Mutations in a minibinder against an HPF/RaiA family ribosome-associated protein

The site on this Verrucomicrobiales bacterium protein posed a mixed chemical problem. A partner had to satisfy the backbone hydrogen-bonding groups of an exposed strand, cover nonpolar side chains beside it, and accommodate both positive and negative charges on the adjoining helix. The structures and outcomes described here are computed predictions, unverified by experiment.

Target sequence: MKLTLTHRNHAPSKSIVELIQKELEALKADLQIDEARVHMERSLTDSPPFTASFHLVTPGPDVIVNATDHTLRAAVLKAFQQIMNKISHRHSKRLHRREVAPAIELSRRRPAGGHRSRP

Starting 94-residue binder: GILYPEEYEFVFDENGDIEKLNIEFVLDDDGKVPIDRSYSWEEIEEILERAENNEELSIFDLYVLAIMRAYLEDDTKYPDIKERLEKVAEKLAQ

The predicted pose of the binder on its target:
Amino acid sequence: MKLTLTHRNHAPSKSIVELIQKELEALKADLQIDEARVHMERSLTDSPPFTASFHLVTPGPDVIVNATDHTLRAAVLKAFQQIMNKISHRHSKRLHRREVAPAIELSRRRPAGGHRSRP
Amino acid sequence: GILYPEEYEFVFDENGDIEKLNIEFVLDDDGKVPIDRSYSWEEIEEILERAENNEELSIFDLYVLAIMRAYLEDDTKYPDIKERLEKVAEKLAQ
């Protein structure tokens, strides 16, 4: 998994980067992520001032979320909650729409643990 | 004119280590002119070594050191580089 972090008006601390890396690694159990693009911004005028935006490139539909909060850490954690909600909602939606799909077949469509290096 | 970094991009390899730091600097002199710079980890470390050896640094080099100091401010795993950056920052402030 390739990770790119972009910052505007606020550099990330290493502990925030490690939090992001840890949570993305945990997501691999539920989602194959080929590339993660994370944009973090501090607005000089808005409240809450911190925005965290994630774009997860997958073999299936990309996952894109945007969250704001009063601290960068809180915005990042909120963004991860939104990601988890989208993954859960997507799986629930597939189960309800498949006429004869057993749950085992749905889990096989998105095998966890696969990752690709890009040259 | 005033030169400042507007945007930073950290690119990580598959092991989670820093591969590159890309910085979009802006020169604000009767209009904004973007100046893009890219630094490998080795180039960042070389800037730090030059600063430790009292060698001449560009204003871009100074910003790179400041960005890395901010990045490592709350680091608890690798205190050696953090301490080196802090010592250099004290020296440059004199």

Each design was compared with the reference, meaning the best design up to that point, initially the starting binder. Residues belong to the binder unless assigned to the target.

Design 1. When E9N and D74P were applied, contact with the target was predicted to weaken. E9, in the first strand, had rested against target T4, while loop residue D74 had hydrogen-bonded to target S13 and S15. Proline cannot supply such side-chain bonds, but the complex could not be modelled reliably and neither mutation was isolated.

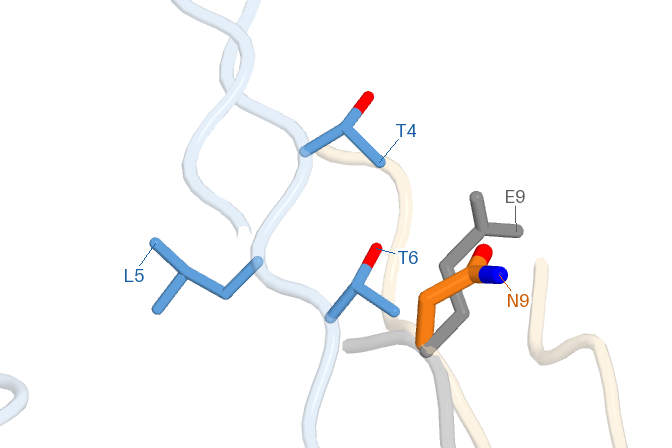
E9N beside target T4, L5 and T6, with the old side chain gray, the new one orange and target residues blue. Here and below, any dashes link polar atoms that lie close in one sampled model; the discussion ignores those that don't recur across predictions.

Design 2. Y8D, G16S and D75S probably impaired binding greatly. Y8 had paired with and lain against target H7, the G16 backbone had hydrogen-bonded to target Q21, and D75 had formed a salt bridge with target K14. No dependable arrangement emerged. Placing a charge at position 8 or crowding the glycine loop may have been responsible.

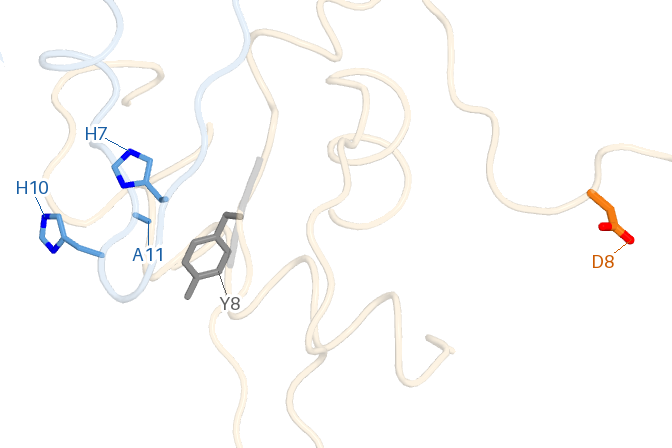
Y8D, overlaid on the earlier pose, with target H7, H10 and A11.

Design 3. In this binder, Y63A was predicted to reduce binding, and placement on the target became uncertain. Y63, in the second helix, had made no lasting target contact, so the interface offered no explanation. Its ring may have supported the binder's own fold.

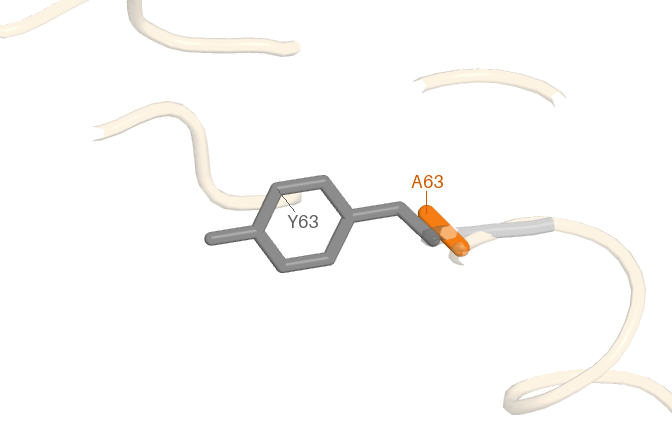
Y63A, with no target residue close enough to be drawn.

Design 4. The combination of Y8V, E24R and D75S seemed to help in the model and became the reference. V8 kept the backbone pairing with target H7 and packed against target P12; valine's branched side chain generally suits strands. S75 still touched target K14, giving up the salt bridge but also removing a negative charge near target E18. Position 24 stayed off the interface. Elsewhere, E7 gained packing against target R8, and K77 lost its salt bridge to target E18. No single mutation could be credited, although D75S, shared with design 2, was evidently tolerable here.

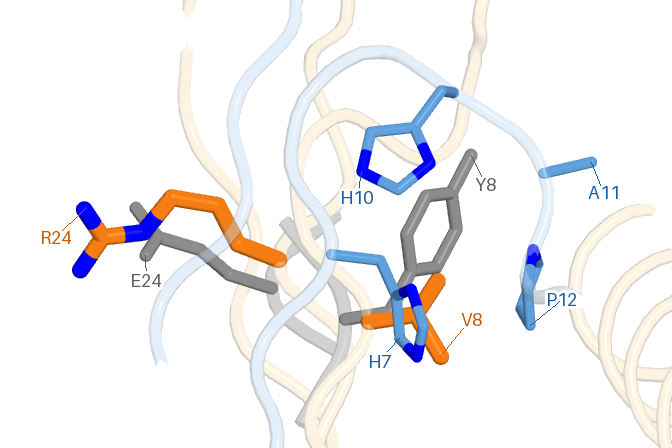
Y8V and E24R, with target H7, H10, A11 and P12.

Design 5. With E6P applied, contact with the target was expected to weaken sharply, and no reliable complex was obtained. E6 had packed and formed a salt bridge with target R8, and its backbone had hydrogen-bonded to target N9. Proline lacks an amide hydrogen and restricts the backbone, which plausibly disrupted this end of the strand pairing.

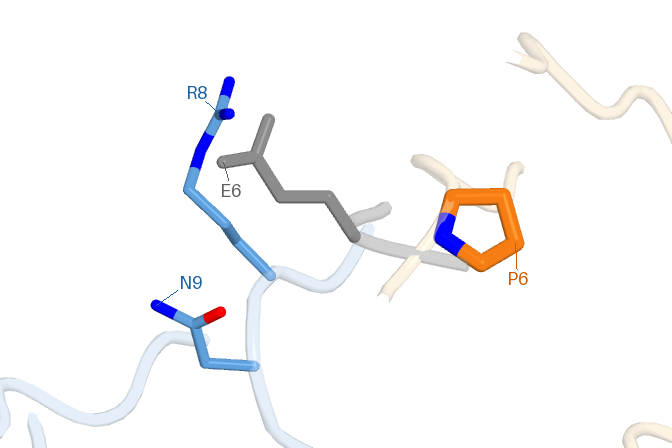
E6P beside target R8 and N9.

Design 6. F12M, E14D and Y71L probably impaired binding severely, leaving the binder's position unresolved. F12 had paired with target L3 and covered target L3, L5 and V17, while Y71, in the second helix, had lain against target K14 and V17. E14 had only grazed target M1. Losing both aromatic rings around one nonpolar patch seemed the likeliest cause.

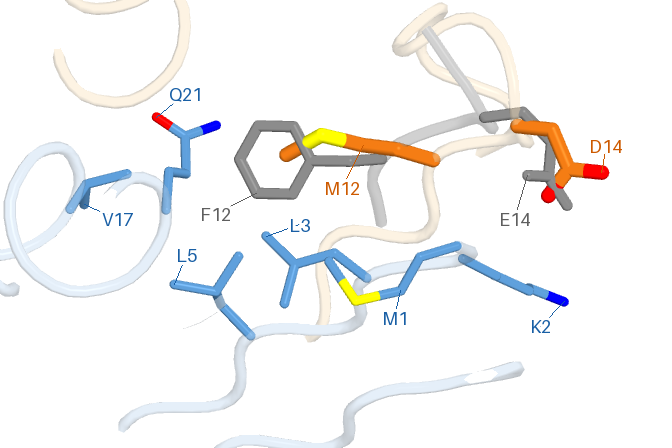
F12M and E14D, with target M1, K2, L3, L5, V17 and Q21.

Design 7. In this binder, E7G, F12R and E19L were predicted to reduce binding greatly, with no trustworthy pose. E19 had made no persistent target contact. Glycine removed the E7 side chain that had met target T6 and R8, and arginine put a charge where F12 had covered nonpolar residues. Either could have accounted for the result.

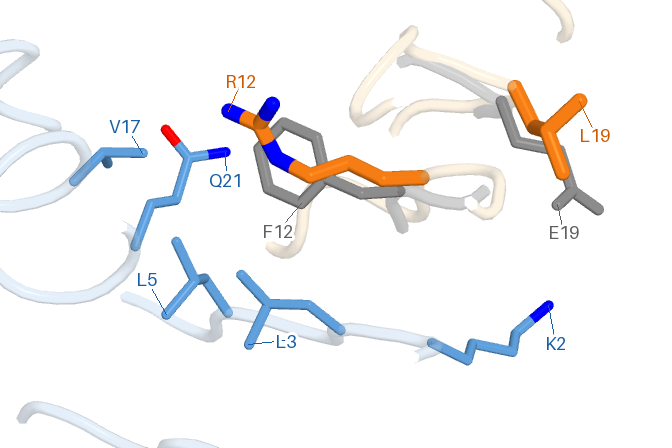
F12R and E19L, overlaid on the earlier pose, with target K2, L3, L5, V17 and Q21.

Design 8. The E6Y and F12T pair seemed to hurt badly in the model, and docking was uncertain. Tyrosine could not reproduce the E6 salt bridge to target R8. Threonine suits strands but was probably too small to span target L3, L5 and V17 as phenylalanine had.

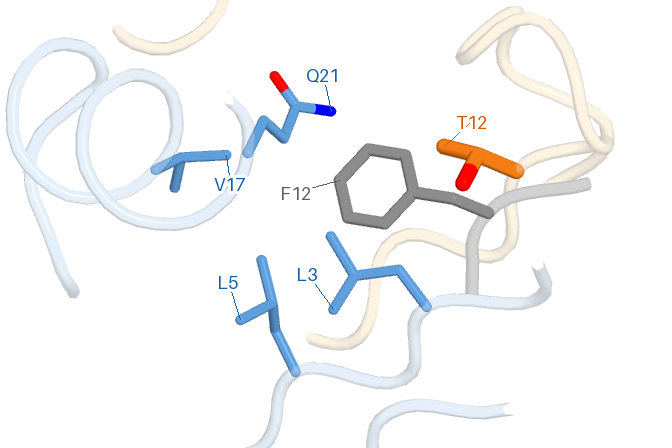
F12T beside target L3, L5, V17 and Q21.

Design 9. When E6D, E7A and E14W were applied, predicted contact with the target weakened. D6 kept the salt bridge to target R8 but lost the packing there and the backbone bond to target N9. A7 gave up its contacts with target T6 and R8, only brushing target H7, and V8 lost touch with target P12. W14, despite its size, still merely grazed target M1. The shorter side chains may have loosened this end of the strand.

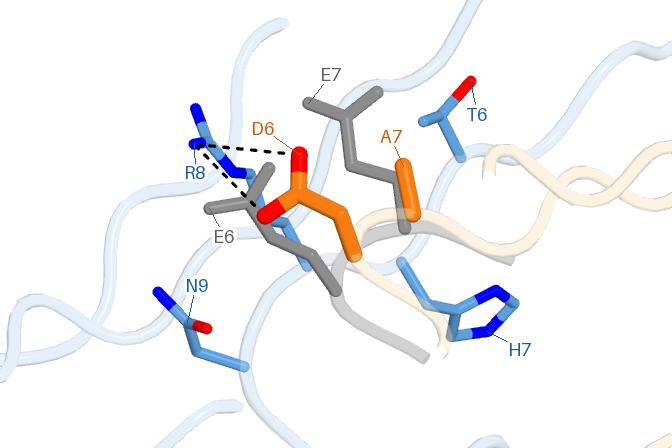
E6D and E7A, with target T6, H7, R8 and N9.

Design 10. Y4H, E7H and F10W probably impaired binding greatly, and no convincing complex was found. Y4 had lacked stable target contacts, whereas E7 had offered target R8 a negative charge that histidine could not. F10 had paired with target L5 and packed against target H7 and P12, in a space perhaps too tight for tryptophan.

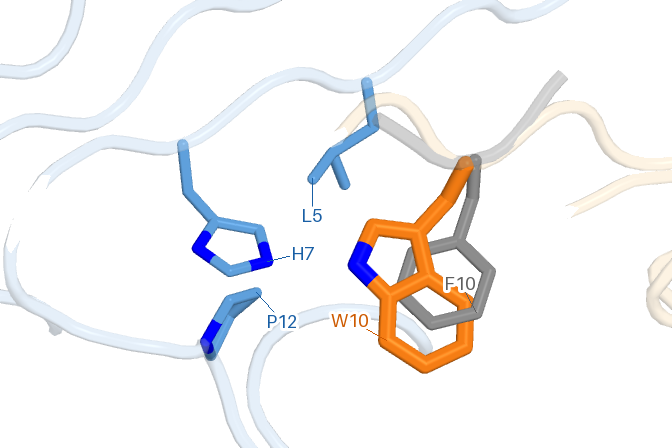
F10W beside target L5, H7 and P12.

Design 11. In this binder, E6N and Y71R lowered predicted binding sharply and left the pose in doubt. Asparagine removed the charge that E6 had presented to target R8. Arginine replaced the ring lying against target K14 and V17, possibly bringing repulsion from the lysine and poorer cover for the valine.

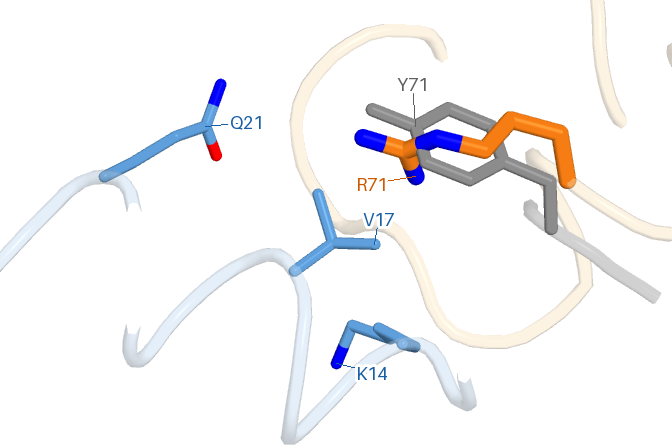
Y71R beside target K14, V17 and Q21.

Design 12. The E6K and F10L pair seemed to help in the model and was carried into the reference. L10 preserved the pairing with target L5 and the packing against target H7 and P12, so an aromatic ring was apparently unnecessary. K6 kept the backbone bond to target N9 but exchanged a salt bridge for a like charge near target R8, and E7 lost its packing against target T6. These contacts did not explain the gain, though they suggested that the position 6 salt bridge was dispensable.

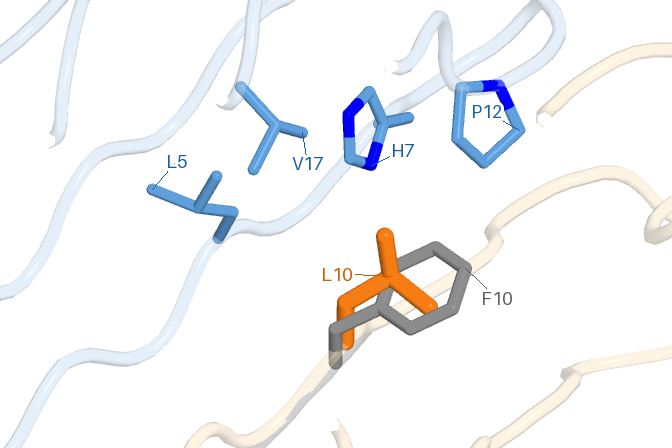
F10L beside target L5, H7, P12 and V17.

Design 13. Once E7D, E14D and Y71R were applied, contact with the target was expected to weaken greatly, with no credible placement. Aspartate shortened both E7, which had reached target R8, and E14, which had scarcely met target M1. In this reference, Y71 had packed along target P12, S13, K14 and V17, with a backbone bond to that lysine. Its replacement again accompanied a large loss, though never as a lone mutation.

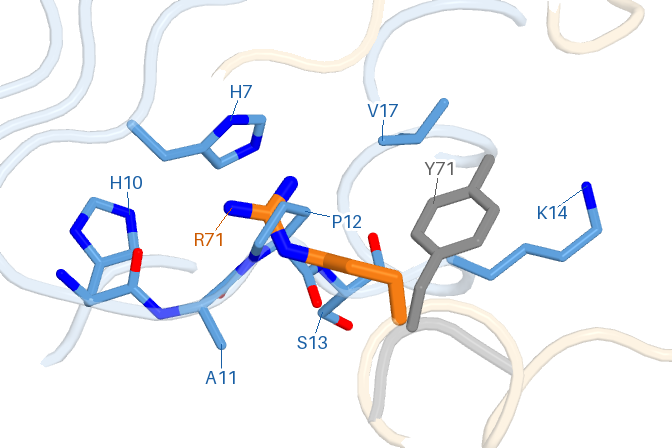
Y71R, overlaid on the earlier pose, with target H7, H10, A11, P12, S13, K14 and V17.

Design 14. L10T and A70V probably impaired binding. T10 retained the backbone pairing with target L5 but no longer packed against target H7 or P12, and E9 lost a hydrogen bond to target T6. V70, in the second helix, touched the target only lightly, as alanine had. Strand pairing without enough nonpolar bulk at position 10 appeared insufficient.

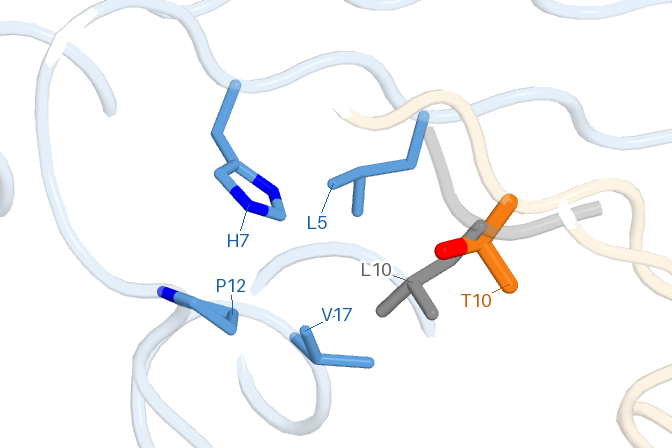
L10T beside target L5, H7, P12 and V17.

Design 15. In this binder, K6D was predicted to reduce binding greatly. D6 replaced the like-charge approach to target R8 with a salt bridge but lost the backbone bond to target N9, as in design 9. E7 regained packing against target T6, and Y71 gained a hydrogen bond to target K14, while K77 came near that lysine's like charge. Aspartate is a poor strand former, and backbone pairing may have mattered more than charge matching.

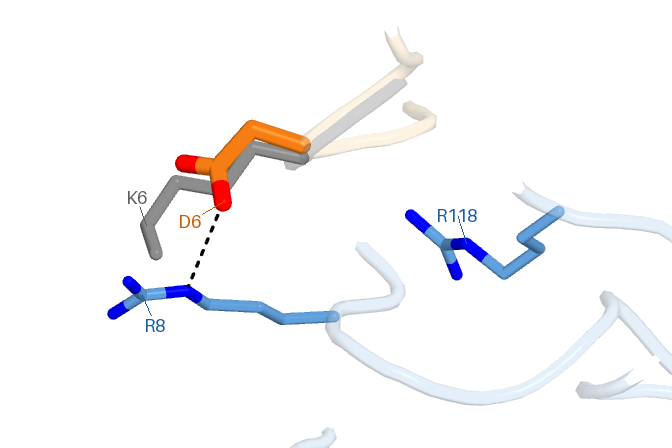
K6D, with the old binder overlaid on the new pose, beside target R8 and R118.

Design 16. The Y78D change seemed to help greatly in the model and was retained. Y78, in the loop after the second helix, had simply packed against target K14. D78 kept that contact and added a salt bridge, the probable source of the gain. K77 also gained packing against target E18, while D74 lost its packing and its bond to the backbone at target S15.

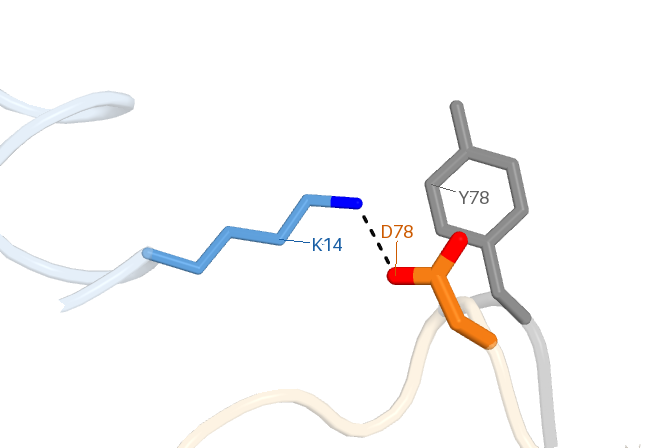
Y78D beside target K14.

Design 16 was the best overall. It carried E6K, Y8V, F10L, E24R, D75S and Y78D, had a confidently modelled interface, and was predicted to bind far better than the starting binder.

Final sequence: GILYPKEVELVFDENGDIEKLNIRFVLDDDGKVPIDRSYSWEEIEEILERAENNEELSIFDLYVLAIMRAYLEDSTKDPDIKERLEKVAEKLAQ

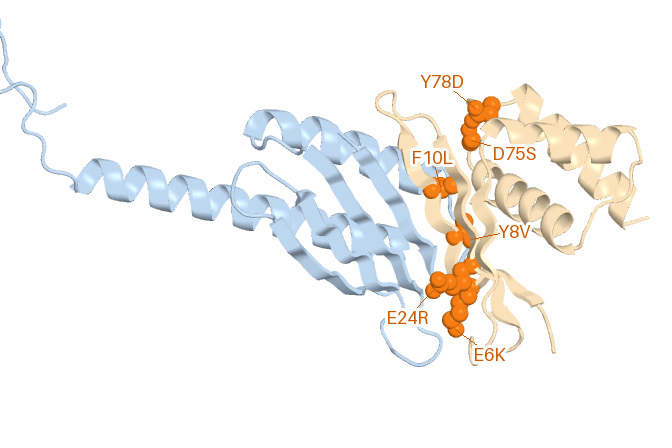
The final complex, with the target pale blue, the binder pale orange and side chains that differ from the start as orange spheres.

The predictions favored a binder strand paired with the target's edge, with positions 6, 8, 10 and 12 bonding to the backbone of target N9, H7, L5 and L3, respectively. Along it, they favored lysine at 6, valine at 8, leucine at 10 and phenylalanine at 12, with glutamate at 7 reaching target R8. Beside the strand, they favored Y71 across target P12 to V17, aspartate at 78 for target K14, D74 for target S15 and K77 for target E18.

Proline or aspartate at 6 and loss of the Y63 ring were disfavored as single mutations. Evidence from combined mutations also argued against replacing E7, F12 or Y71, against aspartate at 8, and against threonine or tryptophan at 10. A new salt bridge appeared worthwhile where it left the strand pairing intact.